Student: The target is a bacterial DUF6429 domain-containing protein, with this sequence: MEYDKDKVDEMTLALMFLVTSKQGDGGKAWRAFDLQTLHRLHAKGWLGEPKSREILVPVTPEGMKKAEELFRKHFQT

The starting design is a 69-residue minibinder: MSEEEEVLELLKDMTVEELLKKMELMLRLFRKFVKSSGNYKELEEIYNNTKKKFKKFKKLLKAVEEEES

The predicted pose of the binder on its target:
């Protein structure tokens, strides 16, 4: 049985909102999640390229907006 | 860039205490998501690995905090 990876990707980005620091029009986030998910988020245009030796990952301007939107959708009333 | 320098980038917007609270909240919400998704084995493994990364990161955060005291 397989789970919905797009739903996982959206939830992951929503959770990353909590651990993202704003930098310019984008940000940097704690690289807490698995590399496959981070690459999918990069392919969706929400993250910069995940690098294996870094503990942070860049968040694009679109990613910053989407992360906040998804967090509010799932976790705020 | 060193691990300490990367930690300091996150601390531009948040104190150490605020960041730890947000990481703990993130882990709690992730666990709830894994359970609500049907406890798929791959998702449980991702959660467990994220929890291990948090334990290592917390030690790094406390070391950085002590250097500045």

Where do they meet?

Tutor: All the structures and changes in binding here come from computation, not measurement. Binder helix 1 lies along target S21, K28, W30 and E54 to L56. Helix 2 covers a hydrophobic surface including target V8, M11, L15, L18 and F75. The following loop and helix 3 reach target Y3 and the stretch from W30 to D34.

Student: How does a mutant with E6D, M23R, L29Y and F57W fare?

Tutor: It is predicted to bind far worse. Binder M23 rests against target W30, whereas arginine only grazes target V19, and binder D13 loses its hydrogen bonds. Binder D6 moves clear of target E54, and both new rings find extra neighbors. Putting a charge on a hydrophobic surface may be costly, but the edits cannot be separated.

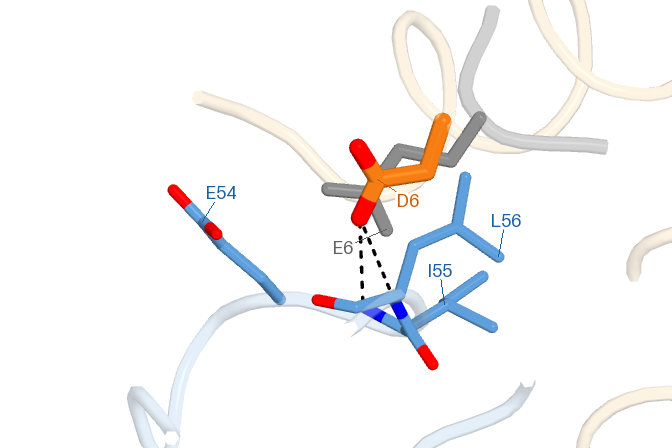
E6D near target E54, I55 and L56, with the old side chain gray, the new one orange and target residues blue. These views use one predicted model apiece and draw its polar contacts as dashes; the description keeps to bonds found in a majority of the models.

Student: What about L10V, D13W, F33L and Y40L?

Tutor: Predicted affinity is much lower. Valine at binder position 10 no longer reaches target W30, and tryptophan gives up D13's hydrogen bonds to target S21 and K22. Binder L33 shifts away from target V8, and L40 keeps only target Y3. Any of these losses could contribute.

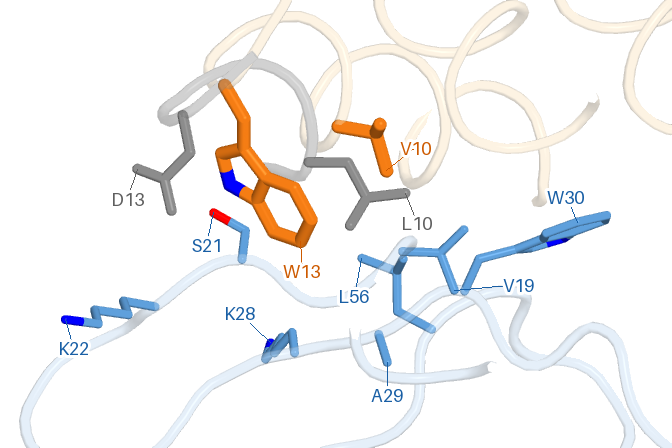
L10V and D13W among target S21, K22, W30 and L56.

Student: And L10K by itself?

Tutor: Computed binding goes down sharply. The leucine in helix 1 touches target W30 and L56. Lysine keeps L56 and gains a backbone hydrogen bond to target Q23, but leaves W30 and sits near the positive target K28. Lost hydrophobic contact and repulsion are both plausible costs.

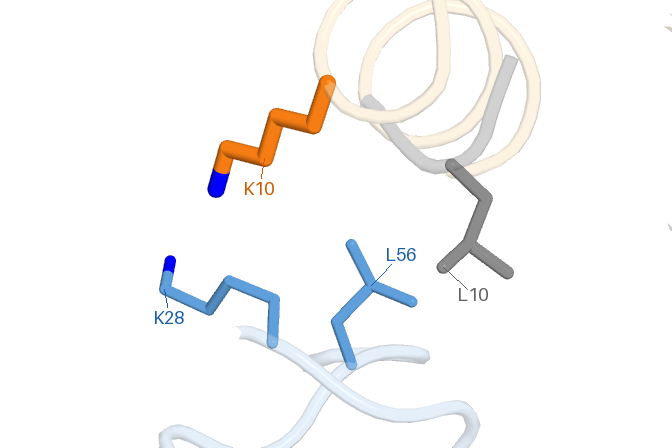
L10K beside target K28 and L56, with the old binder laid onto the new pose.

Student: What happens with L10E, L29Y, Y40M and F54W?

Tutor: Together they are expected to hurt badly. Binder Y29 and W54 reach more of the target, but E10 places a charge against target W30 and L56. Helix 1 also loses its salt bridge to target K28 and hydrogen bond to S21, which may outweigh the added packing.

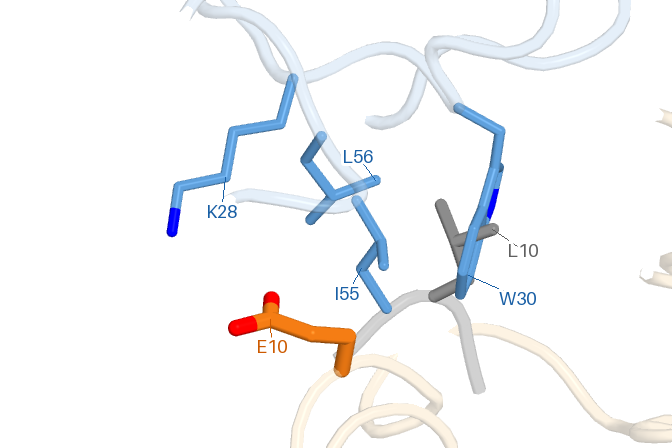
L10E near target K28, W30, I55 and L56, with the old binder superposed on the new pose.

Student: Does I46M alone change anything?

Tutor: Predicted affinity is about the same. In helix 3, methionine keeps isoleucine's contact with target D34 and extends to target V8, with no evident benefit. The starting design remains the parent sequence.

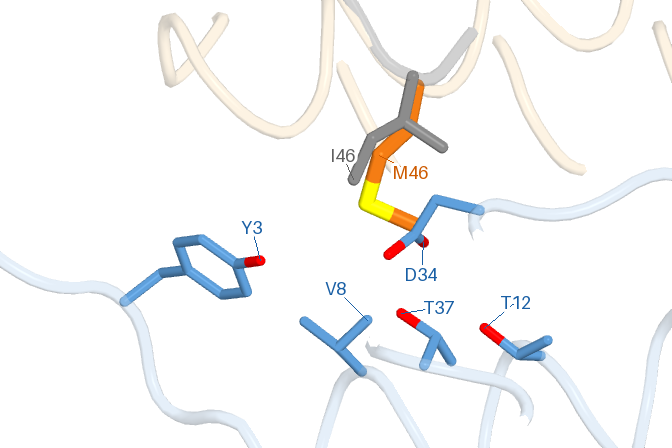
I46M among target Y3, V8, D34 and T37.

Student: What does L10E do on its own?

Tutor: This mutant is predicted to bind much worse. Glutamate forms a salt bridge with target K28 but loses target W30, and binder E6 loses its hydrogen bond to the target I55 backbone. Since both charges fare badly here, the position probably needs leucine's hydrophobic bulk.

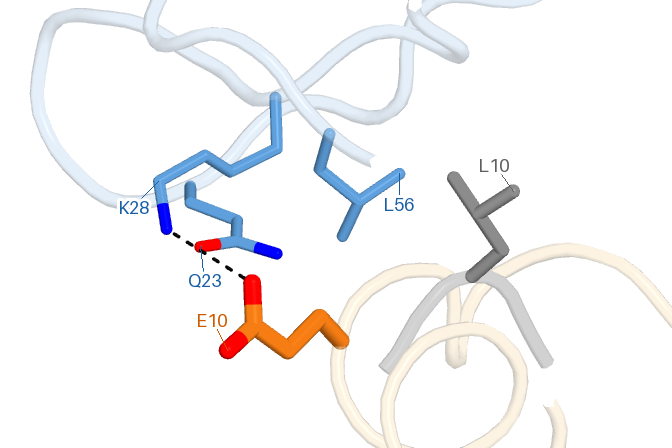
L10E beside target Q23, K28 and L56, with the old binder laid onto the new pose.

Student: How about E6R, V7A, D13Y and F54Y?

Tutor: Computed binding falls a long way. Binder R6 turns a like-charge pairing with target E54 into a salt bridge, but drops the hydrogen bond to target I55. Binder Y13 merely brushes target S21 and K22, where aspartate makes hydrogen bonds. Contacts at binder positions 7 and 54 hardly change, so the lost bonds are reasonable suspects.

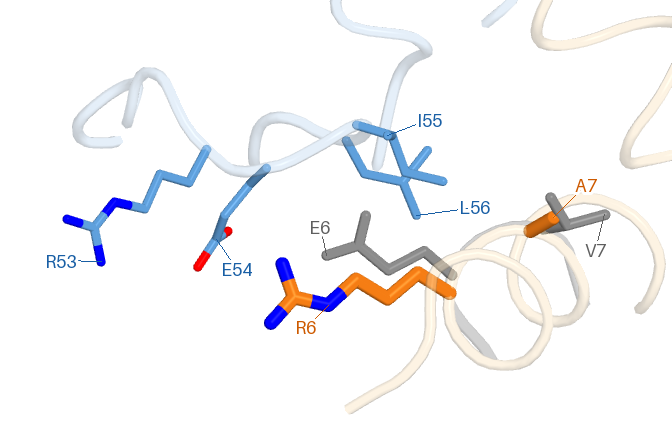
E6R and V7A alongside target R53 to L56.

Student: And E6V, K22I, E42W and L43I?

Tutor: Predicted affinity is far lower. In the parent sequence, these positions touch target E54 to L56, L18, Y3 and V8, engaging all three binder helices. The mutant cannot be placed reliably on the target, so its contacts offer no explanation.

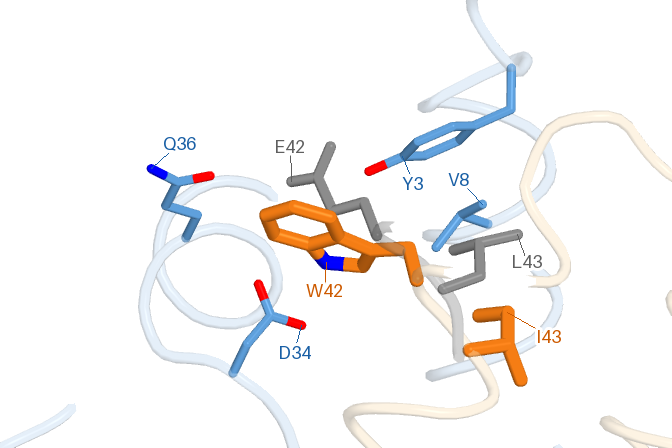
E42W and L43I near target Y3, V8 and D34, with the mutant laid onto the earlier design's pose.

Student: What does F30L do?

Tutor: It is predicted to bind worse. This helix 2 position touches target L15 and F33 with either side chain. Leucine is smaller and lacks the aromatic ring, so it may fill the space less well.

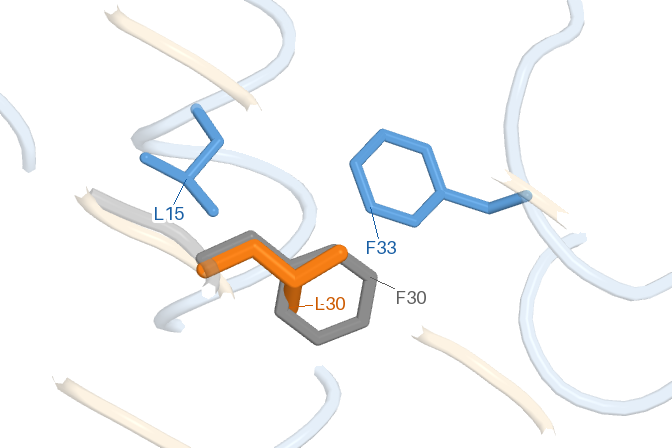
F30L against target L15 and F33.

Student: And F30V?

Tutor: That edit is expected to hurt greatly. Valine still touches target L15 and F33, but binder E42 loses its hydrogen bond to target Y3, and binder I46 leaves target D34. The trend from phenylalanine through leucine to valine suggests that volume matters here.

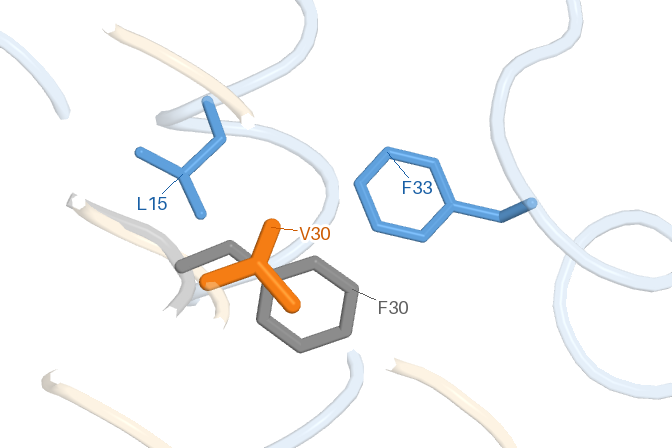
F30V against target L15 and F33.

Student: What comes of E9I?

Tutor: Predicted affinity is higher, and this mutant becomes the parent sequence. The glutamate in helix 1 pairs with target K28 and touches L56. Isoleucine gives up that salt bridge but nestles against target Q23, K28 and L56, while its backbone hydrogen-bonds to target S21. Lysine and glutamine have nonpolar stems, and covering them may be worth more than an exposed charge pair.

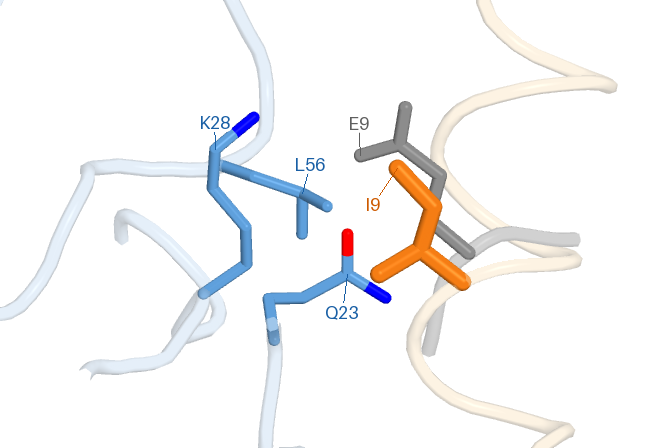
E9I among target Q23, K28 and L56.

Student: On that parent sequence, what about L29A, F30G, E42M and K53N?

Tutor: Computed binding goes down steeply. No dependable pose emerges, so the new contacts are unknown. Alanine and glycine strip away helix 2 side chains that cover target L15, F33 and F75. That fits the earlier trend at binder position 30, without isolating the cause.

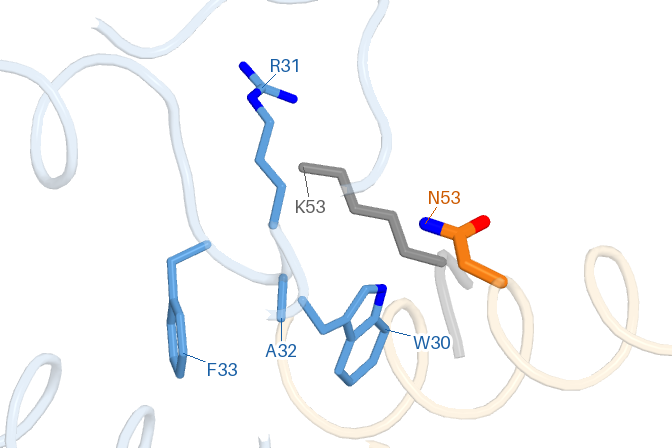
K53N near target W30 to F33, with the mutant superposed on the earlier design's pose.

Student: How does Y40N fare?

Tutor: It is expected to hurt. Asparagine in the binder's loop still touches target Y3 and adds a hydrogen bond to the target M1 backbone. However, binder E42 and K53 lose their hydrogen bonds to target Y3 and F33. The tyrosine ring may help seat the neighboring helix.

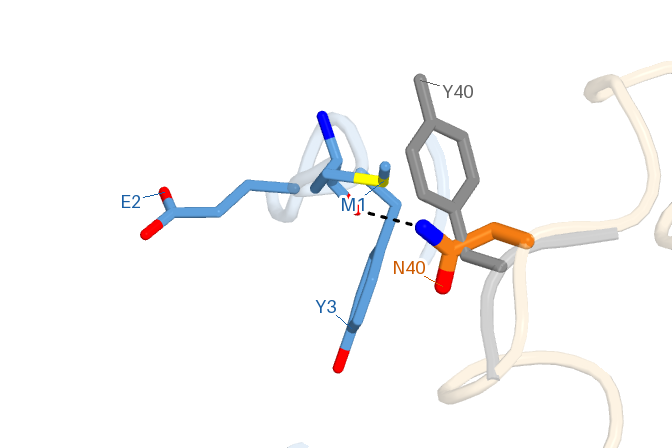
Y40N beside target M1, E2 and Y3.

Student: What about F30W?

Tutor: Computed binding is essentially unchanged, so the parent sequence keeps phenylalanine. Tryptophan retains target L15 and F33 and also reaches M11. The site seems to accept a larger ring without rewarding it.

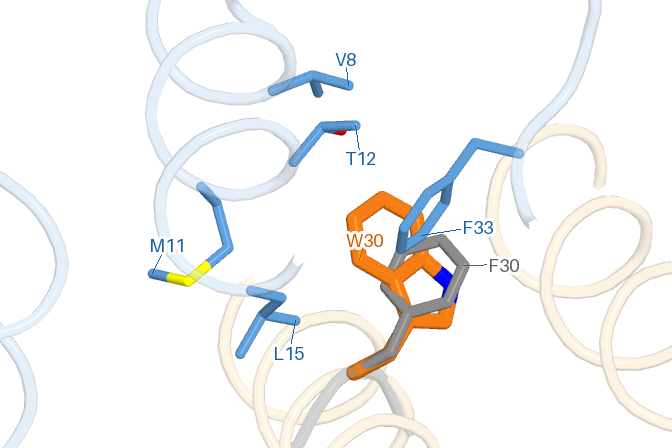
F30W among target V8, M11, L15 and F33.

Student: And E6Y, I9Y, L10S and I46H together?

Tutor: The mutant is predicted to bind far worse. Binder Y6 loses the hydrogen bond to target I55, Y9 finds no lasting contact, and S10 falls short of target W30. Binder H46 gains a hydrogen bond to the target D34 backbone, apparently too little to offset the disruption along helix 1.

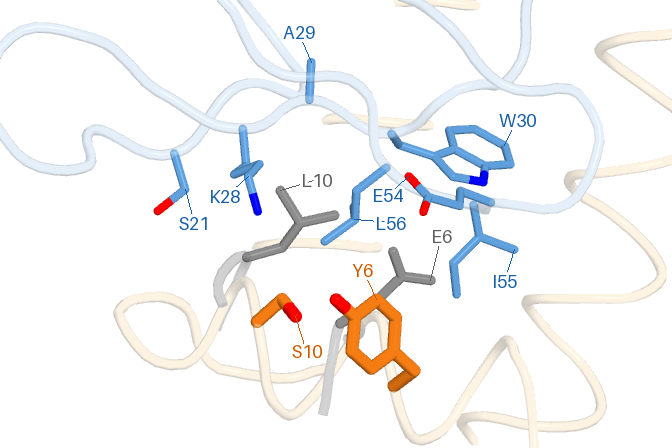
E6Y and L10S near target K28, W30, I55 and L56.

Student: What do K12Q, E42V, I46M and K53E do?

Tutor: Computed binding goes up, and all four edits join E9I in the parent sequence. Binder K12 only skims target S21, while glutamine hydrogen-bonds to it and to the target K22 backbone. Binder E53 removes a positive charge near target R31 and lies against W30 and A32, though the hydrogen bond to target F33 goes. Binder V42 touches target Y3 without glutamate's hydrogen bond, and M46 now reaches Y3 too. The new bonds and relieved repulsion are plausible gains, but no single edit can take the credit.

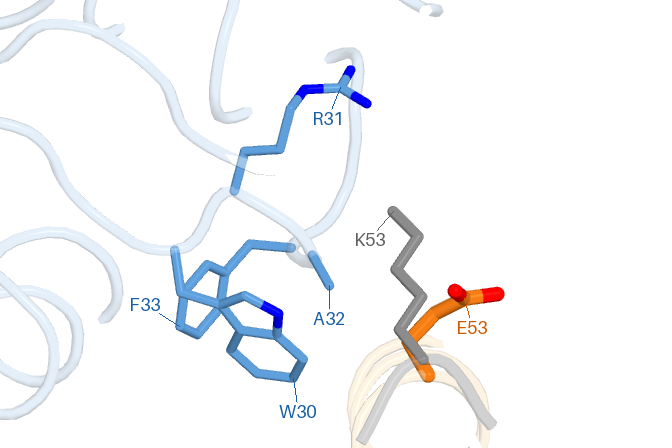
K53E beside target W30, R31, A32 and F33.

Student: What about the binder edit K22R?

Tutor: Predicted affinity stays about level, and the edit is not kept. Both side chains rest on target L18 from helix 2. Arginine adds a hydrogen bond to that residue's backbone, perhaps worth little in competition with water.

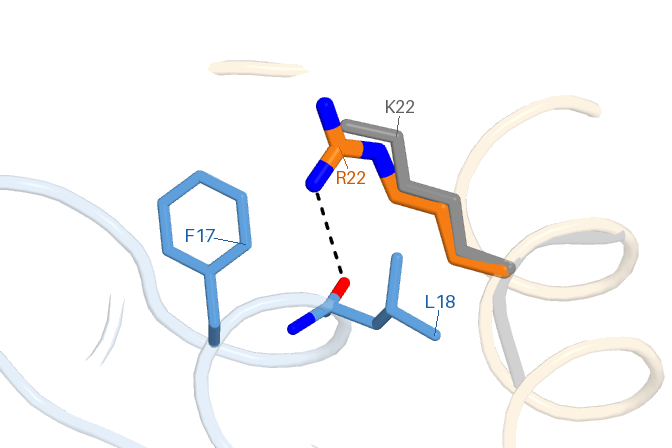
K22R next to target F17 and L18.

Student: Which design is best overall?

Tutor: The one carrying E9I, K12Q, E42V, I46M and K53E. It is predicted to bind far better than the start, with a confidently modelled interface. Its sequence is: MSEEEEVLILLQDMTVEELLKKMELMLRLFRKFVKSSGNYKVLEEMYNNTKKEFKKFKKLLKAVEEEES

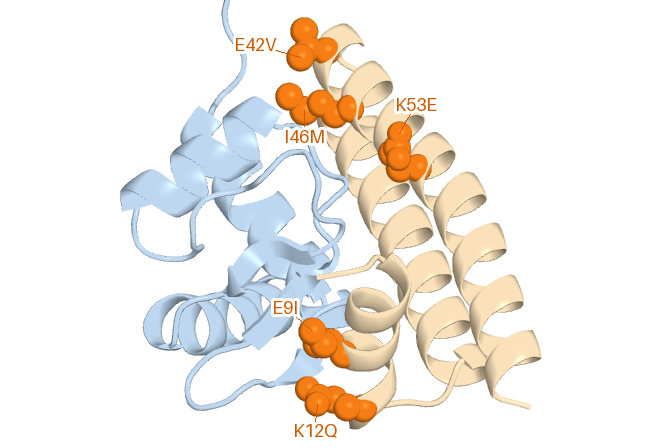
The final complex, with the target pale blue, the binder pale orange and side chains that differ from the start as orange spheres.

Student: So what does this target want from a binder?

Tutor: The predictions favor a hydrophobic center edged with hydrogen bonds. On helix 1, that means isoleucine at 9 and leucine at 10 against target L56. Around them, binder E6 bonds to the backbone of target I55 and L56, and binder Q12 and D13 to target S21 and K22.

On helix 2, they favor a large aromatic residue at position 30, against target L15 and F33. Binder M23, M26, L29 and F33 cover the surrounding nonpolar surface, though none is tested alone. Near target Y3, tyrosine at binder position 40 is preferred to asparagine. Helix 3 sets F54 and F57 against target W30, while its V42, M46 and E53 are supported only as a group with Q12.

The predictions argue against either charge at binder position 10 and smaller side chains at 30. Less certainly, they disfavor bulky rings at 13 and a positive charge near target R31. An added salt bridge or hydrogen bond does not ensure higher predicted affinity, especially when it costs hydrophobic packing.